# Mutating a minibinder against molybdopterin-guanine dinucleotide biosynthesis protein B

Target, from a Planctomycetaceae bacterium: MNDDTKIMVKQIHIVGRKNSGKTTLITEVVSHLTDLGYRVGTIKHTHHRHGIDTTGKDSYRHREAGAAVVGILSATTSGVFQPVKRHDRSTGNYGRILPMFSEYDLVLVEGDLAADAPKLEVWRAANNTGLLAAKDPSIIAVVTDDPLELAAPLLSRSDVAGLAQFLLRLATGDACKRRADSTVEIQIENVR

Starting binder, 64 residues: PPEDDIYRVVIEITYNGVEYTFTFLLRPGEYTVTFIFRNKNDDDGEYDIIIVTFDTETKDVVVN

The binder's first strand pairs with the target strand running from Thr183 to Glu189, while binder side chains cover target Val184, Ile186 and Ile188. All structures and binding outcomes here are computed predictions, not measurements. Below, residues belong to the binder unless identified as the target's.

## Trial 1: Y7S + Y15V + Y47L + I50Q

Tyr7 lies against target residues 188–190 and Ile50 against target Val184. Tyr15 grazes target Ser182; Tyr47 has no steady partner. Predicted affinity falls relative to the starting design. No reliable pose emerges, perhaps because serine and glutamine remove nonpolar cover from the target strand.

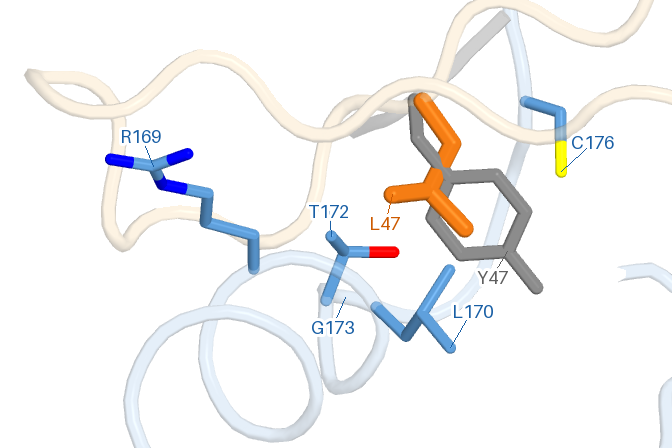
Y47L near target Arg169, Leu170 and Cys176, with the old side chain gray, the new one orange and target residues blue. In every panel, a dashed line is a polar contact in that particular model; the text goes by what most predictions agree on, which may be fewer bonds.

## Trial 2: V10F + F22L + I36M + F54L

Val10 pairs with the backbone of target Gln187, and Phe22 has no steady contact. Ile36 touches target Ile140 and Leu170; Phe54 covers target Ile186 and Ile188. Engineered into the starting design, these mutations loosen predicted binding. The pose is uncertain. All four remain hydrophobic, suggesting that shape also matters.

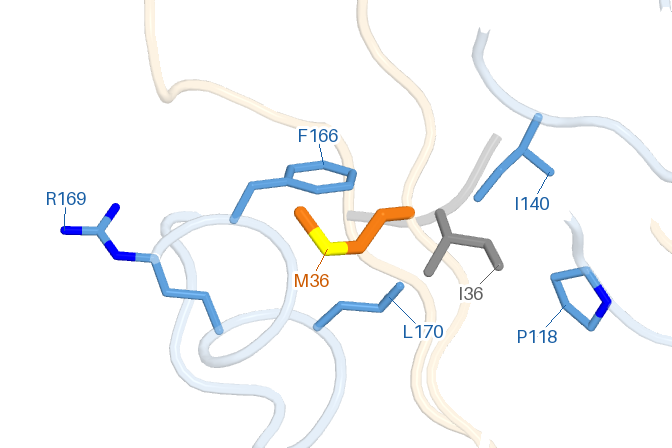
I36M near target Ile140, Phe166 and Leu170.

## Trial 3: E12T + I49Y

Glu12 pairs with the backbone of target Glu185, and Ile49 brushes target Lys177. As modeled, this pair appears to impair binding. Without a dependable pose, the cause is unclear.

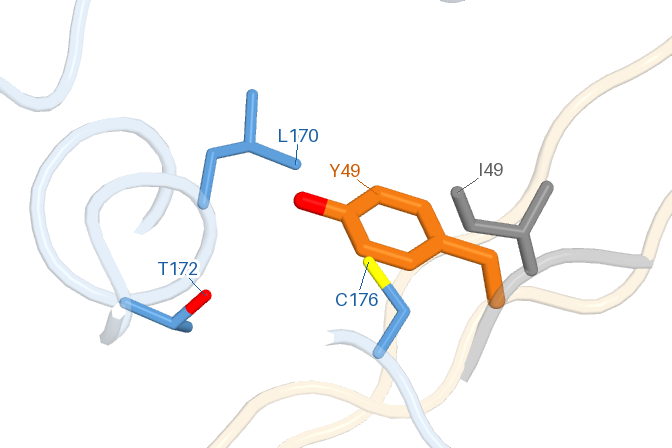
I49Y near target Leu170, Thr172 and Cys176.

## Trial 4: E12T + I51T

The Glu12 mutation returns alongside one at Ile51, which has no steady target contact. If both are introduced, binding is expected to stay about the same. The pose shifts, but Thr12 still pairs with target Glu185, since backbone hydrogen bonds need no particular side chain. Thr51 finds no partner, and the starting design is kept.

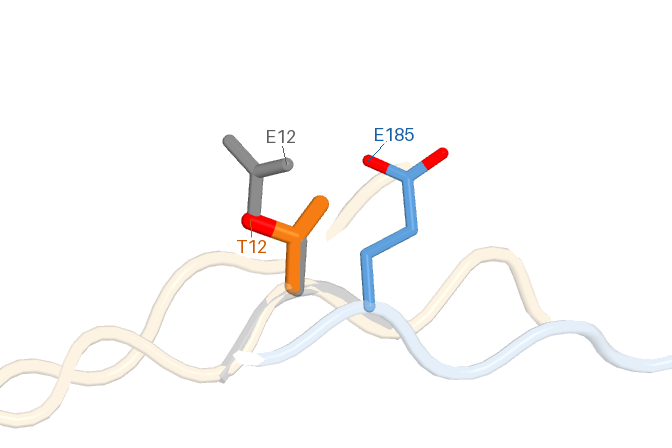
E12T beside target Glu185.

## Trial 5: E12T + I36P + D42W + I49Y

The mutations at Glu12 and Ile49 join changes at Ile36, which touches target Ile140 and Leu170, and loop residue Asp42, which has no steady partner. Carrying all four, the binder is predicted to attach much more firmly. They are carried forward as the best design so far.

In a shifted pose, Pro36 nestles against target Ala141, Pro153, Leu155 and Phe166. Tyr49 meets target Phe166 and Arg169, Trp42 grazes target Ser156, and Thr12 keeps its pairing. Unchanged Tyr20 gains target residues 151–153. Proline's compact ring plausibly suits the nonpolar patch, while tyrosine can lie against both an aromatic ring and an arginine. Comparison with trial 3 shows that the gain requires I36P, D42W or both.

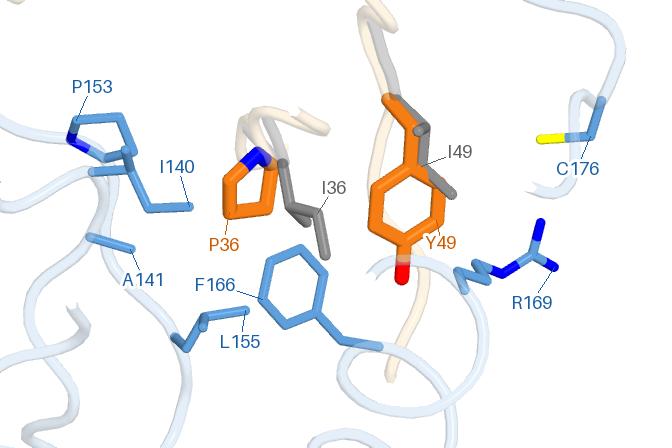
I36P and I49Y near target Ala141, Pro153, Leu155, Phe166 and Arg169.

## Trial 6: D4W + T21Y + W42L + K59N

Asp4, Thr21 and Trp42 lightly touch target Arg192, Pro137 and Ser156, respectively. Lys59 hydrogen-bonds to the backbone of target Ile188. Think of this set as a large downgrade to predicted binding.

Trp4 gains a backbone hydrogen bond to target Arg192, Tyr21 changes little, and Leu42 brushes target Arg179. Asn59 loses the hydrogen bond, probably for lack of reach. Thr34 and Arg38 also release target Phe166 and Leu154, so the damage may be distributed.

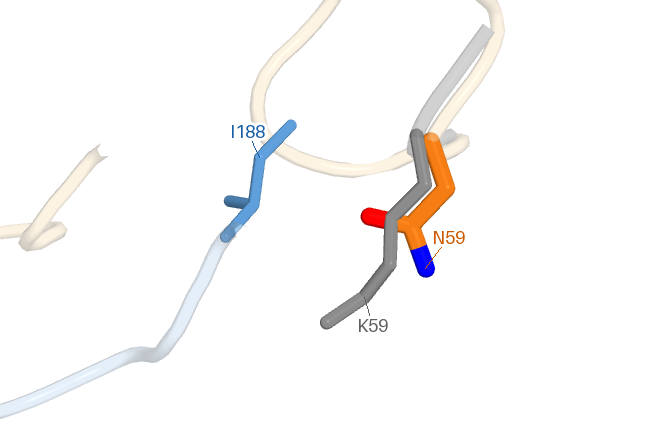
K59N beside target Ile188.

## Trial 7: T14G + P28K

Thr14 pairs with the backbone of target Thr183; loop residue Pro28 has no steady contact. Predicted affinity drops sharply from the best design so far. No convincing pose forms. Both mutations add backbone flexibility, which may destabilize the strand and loop.

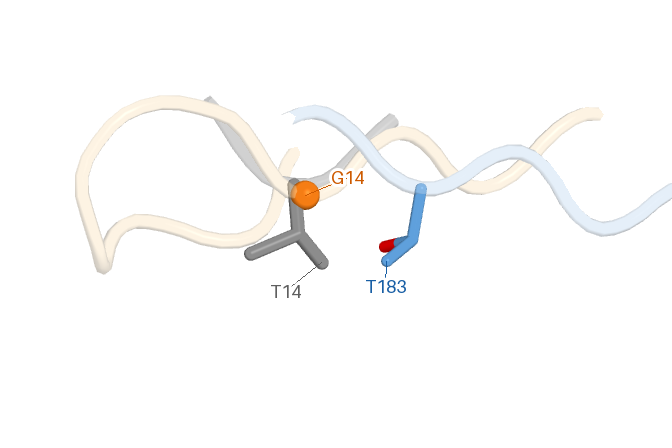
T14G beside target Thr183.

## Trial 8: N16H + Y47E

Asn16 grazes target Asp181. Tyr47 now rests on target Leu155 and hydrogen-bonds to the backbone of target Ser156. Together, the mutations greatly loosen modeled binding. The pose is unresolved, but charged glutamate seems a poor substitute for a ring lying against leucine.

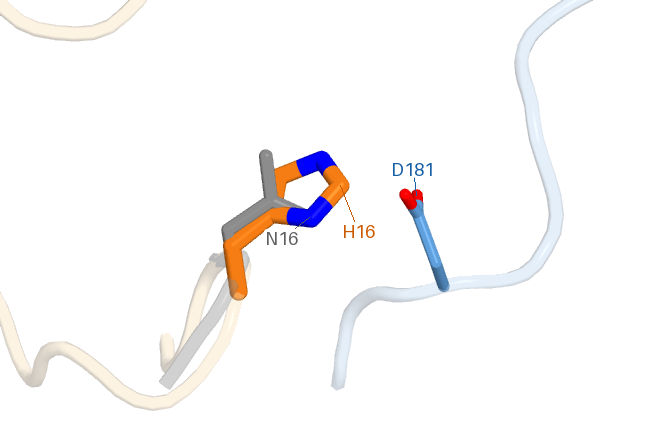
N16H beside target Asp181.

## Trial 9: L25F + Y49E

Leu25 brushes target Asp116, while Tyr49 lies against target Phe166 and Arg169. In the model, this pair appears to impair binding severely. The binder shifts: Phe25 reaches target Val191, Glu49 has no steady partner, and Tyr20 leaves its patch. Glutamate forms no salt bridge to the arginine, suggesting that this spot favors packing over opposite charge.

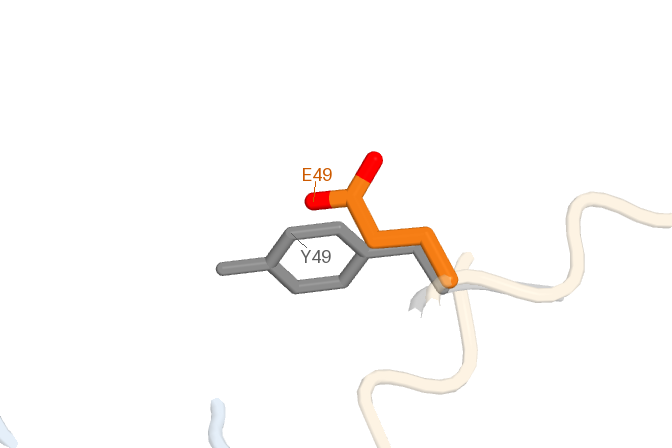
Y49E, with the old binder laid onto the new pose.

## Trial 10: E19T + T34Q

Glu19 lightly touches target Ala151, and Thr34 sits against target Phe166 and Leu170. With these mutations introduced, binding is expected to weaken greatly. Neither new residue holds a contact in the shifted pose, and Tyr20 again disengages. Long, polar glutamine may fit the hydrophobic helix face less well than compact threonine.

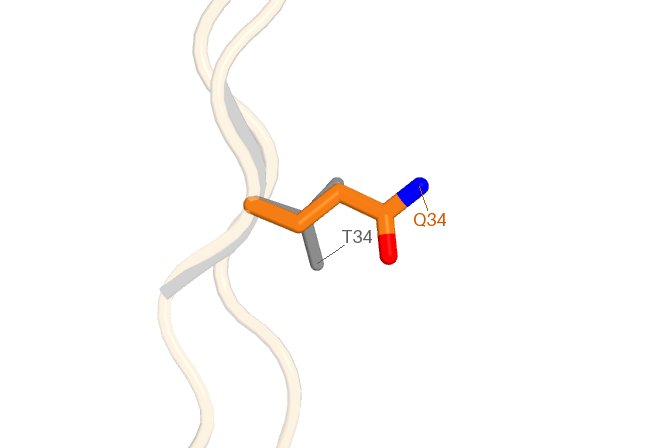
T34Q, with the old binder laid onto the new pose.

## Trial 11: T14V + Y15S + Y20N + F22Y

Thr14 pairs with target Thr183, and Tyr15 skims target Asp181 and Ser182. Tyr20 covers target residues 151–153; Phe22 contacts target Ile140 and Pro153. Carrying these mutations, the binder is predicted to attach far less firmly.

Val14 keeps the pairing and Ser15 makes light contacts, but the pose shifts and Asn20 and Tyr22 lose their partners. Thr23 releases target Pro137, and Phe24 releases target Pro118 and Ser138. Added polarity probably helps peel the second strand off this largely nonpolar surface.

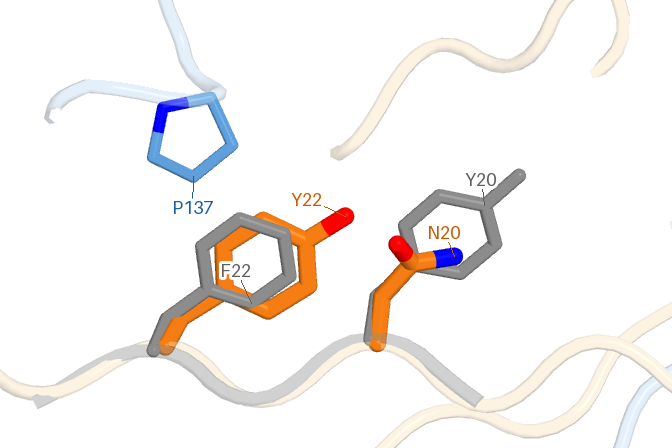
F22Y and Y20N, with target Pro137.

## Trial 12: Y7W + Y47N

Tyr7 lies along target residues 188–190, and Tyr47 engages target Leu155 and Ser156. This pair amounts to a major downgrade in predicted binding. No reliable pose remains. Tryptophan may crowd its site, or asparagine may be too short and polar to cover the leucine.

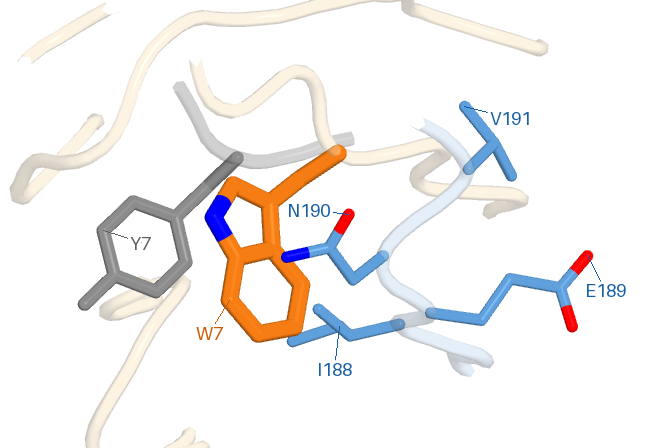
Y7W beside target Ile188, Glu189, Asn190 and Val191.

## Trial 13: R8D + R38L

Arg8 forms a salt bridge and backbone pairing with target Glu189 and touches target Val191. Arg38 rests on target Leu154. Computed affinity is greatly diminished, and the pose becomes uncertain. Aspartate would replace attraction to the glutamate with repulsion, though R38L may contribute too.

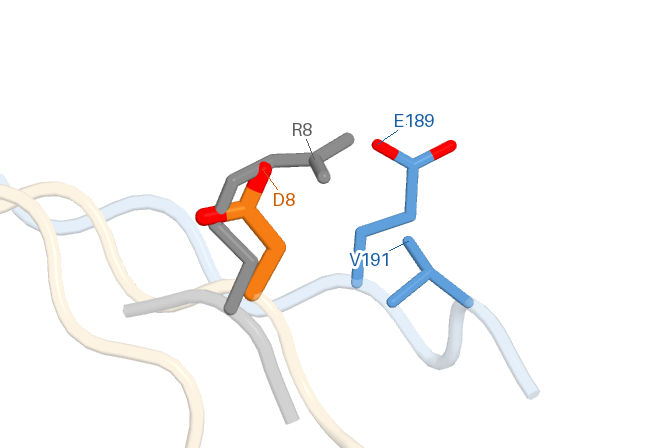
R8D beside target Glu189 and Val191.

## Trial 14: Y49I + F54V

Tyr49 contacts target Phe166 and Arg169; Phe54 covers target Ile186 and Ile188. Built into the best design so far, these mutations markedly loosen predicted binding. No dependable pose results. Shrinking two aromatic side chains plausibly leaves gaps at both patches.

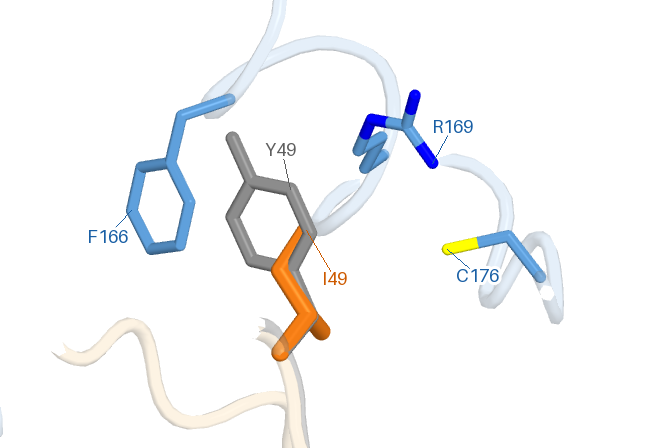
Y49I near target Phe166, Arg169 and Cys176.

## Trial 15: T21V + V33R + T34Y + Y49I

Thr21 grazes target Pro137, and Val33 touches target Pro118 and Ile140. Thr34 and Tyr49 share target Phe166. The modeled combination appears to impair binding substantially.

After a shift, Val21 has no partner and Arg33 only skims target Pro137 and Ser138. Tyr34 meets target Pro118 and Leu170, while Ile49 contacts target Phe166, Leu170 and Ala175. Isoleucine can therefore pack here, but Tyr20 and Phe22 lose contacts. Extra bulk at positions 33 and 34 may displace the sheet.

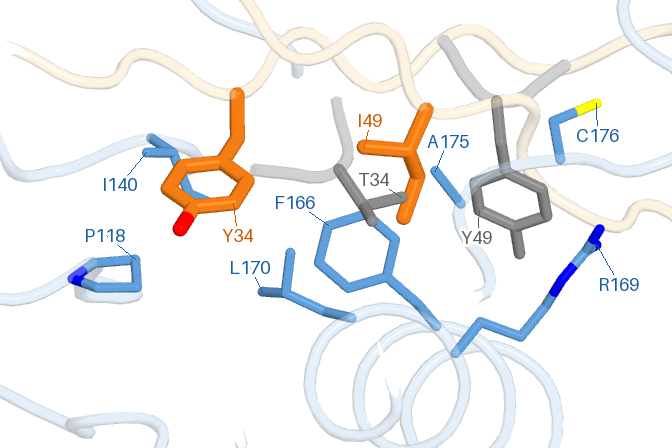
Y49I and T34Y near target Pro118, Phe166, Leu170 and Ala175.

## Trial 16: D5L + T34S + R38E + Y49L

Asp5 hydrogen-bonds to target Asn190, Arg38 touches target Leu154, and Thr34 and Tyr49 meet the target helix at Phe166. If all four are replaced, binding is expected to be much weaker. The pose is unresolved. Leu5 cannot make a side-chain hydrogen bond, and smaller residues at 34 and 49 likely cover less of the helix.

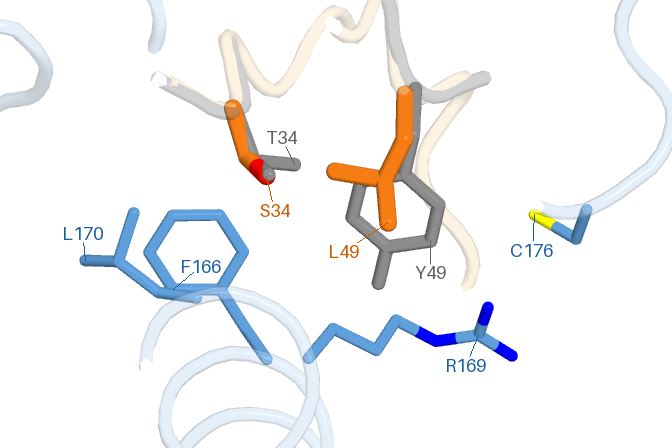
Y49L and T34S near target Phe166, Arg169 and Leu170.

## Trial 17: Y20H + F24Y + R27K + I51T

Tyr20 covers target residues 151–153, and Phe24 contacts target Pro118, Ser138 and Ile140. Arg27 brushes target Thr91 and Asp116; Ile51 now touches target Ala175. So mutated, the binder is predicted to attach less firmly. The pose shifts, none of the new residues holds a contact, and Phe22 and Thr23 lose partners. As in trial 11, a more polar second strand may be responsible.

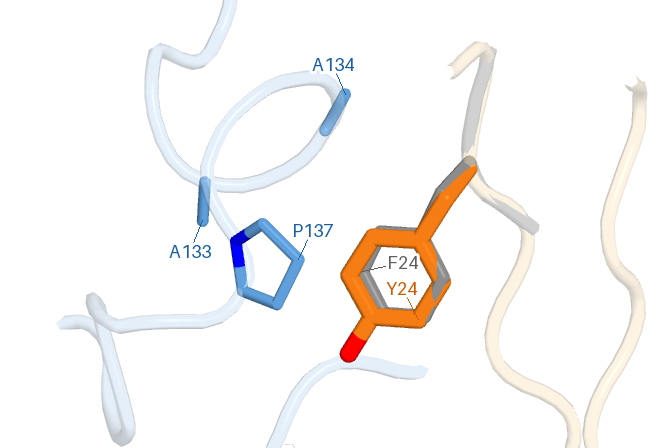
F24Y near target Ala133, Ala134 and Pro137.

## Trial 18: E30K + I51T

Glu30 grazes target Lys6, and Ile51 rests on target Ala175. Think of this pair as a large upgrade to predicted binding. Both mutations are kept.

Lys30 brushes target Met8, and Thr51 lightly touches target residues 173–176. Thr32 and Asn64 gain target Gly173 and Ala175, respectively. Smaller, more polar threonine may let this target loop settle closer. However, I51T also appears in trials 4 and 17 without a gain, and the contacts do not explain any role for E30K, so neither earns sole credit.

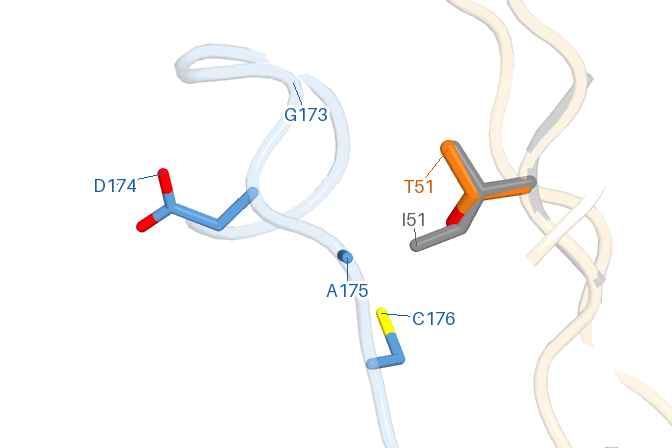
I51T beside target Gly173, Asp174, Ala175 and Cys176.

## E12T + E30K + I36P + D42W + I49Y + I51T

The trial 18 design is the best overall, with a confidently modeled interface and far stronger predicted binding than the start.

Final sequence: PPEDDIYRVVITITYNGVEYTFTFLLRPGKYTVTFPFRNKNWDDGEYDYITVTFDTETKDVVVN

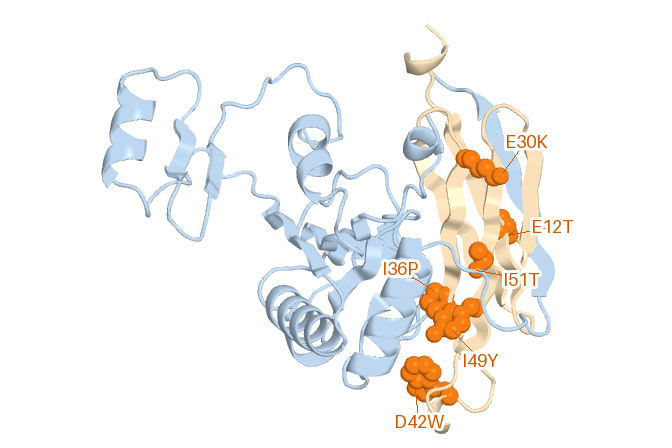
The final complex, with the target pale blue, the binder pale orange and mutated side chains as orange spheres.

## What the target wants

The predictions favor a binder strand that pairs with the target's backbone from Asp181 to Val191. Val9, Ile11, Ile13, Phe54, Val61 and Val63 supply hydrophobic cover for target Val184, Ile186 and Ile188. Arg8 provides positive charge opposite target Glu189, and long Lys59 reaches the backbone of target Ile188.

A second, largely nonpolar surface spans target Pro118, Ile140, Pro153, Leu155 and Phe166. It appears to suit aromatics at binder positions 20, 22, 24, 47 and 49, with compact residues at 33, 34 and 36. Threonine at 51 fits beside the target loop around Ala175.

The predictions disfavor making those aromatics smaller or more polar, enlarging positions 33 and 34, placing acids at 8, 47 or 49, and putting glycine in the pairing strand. Since every trial combines mutations, each single-position preference remains an inference.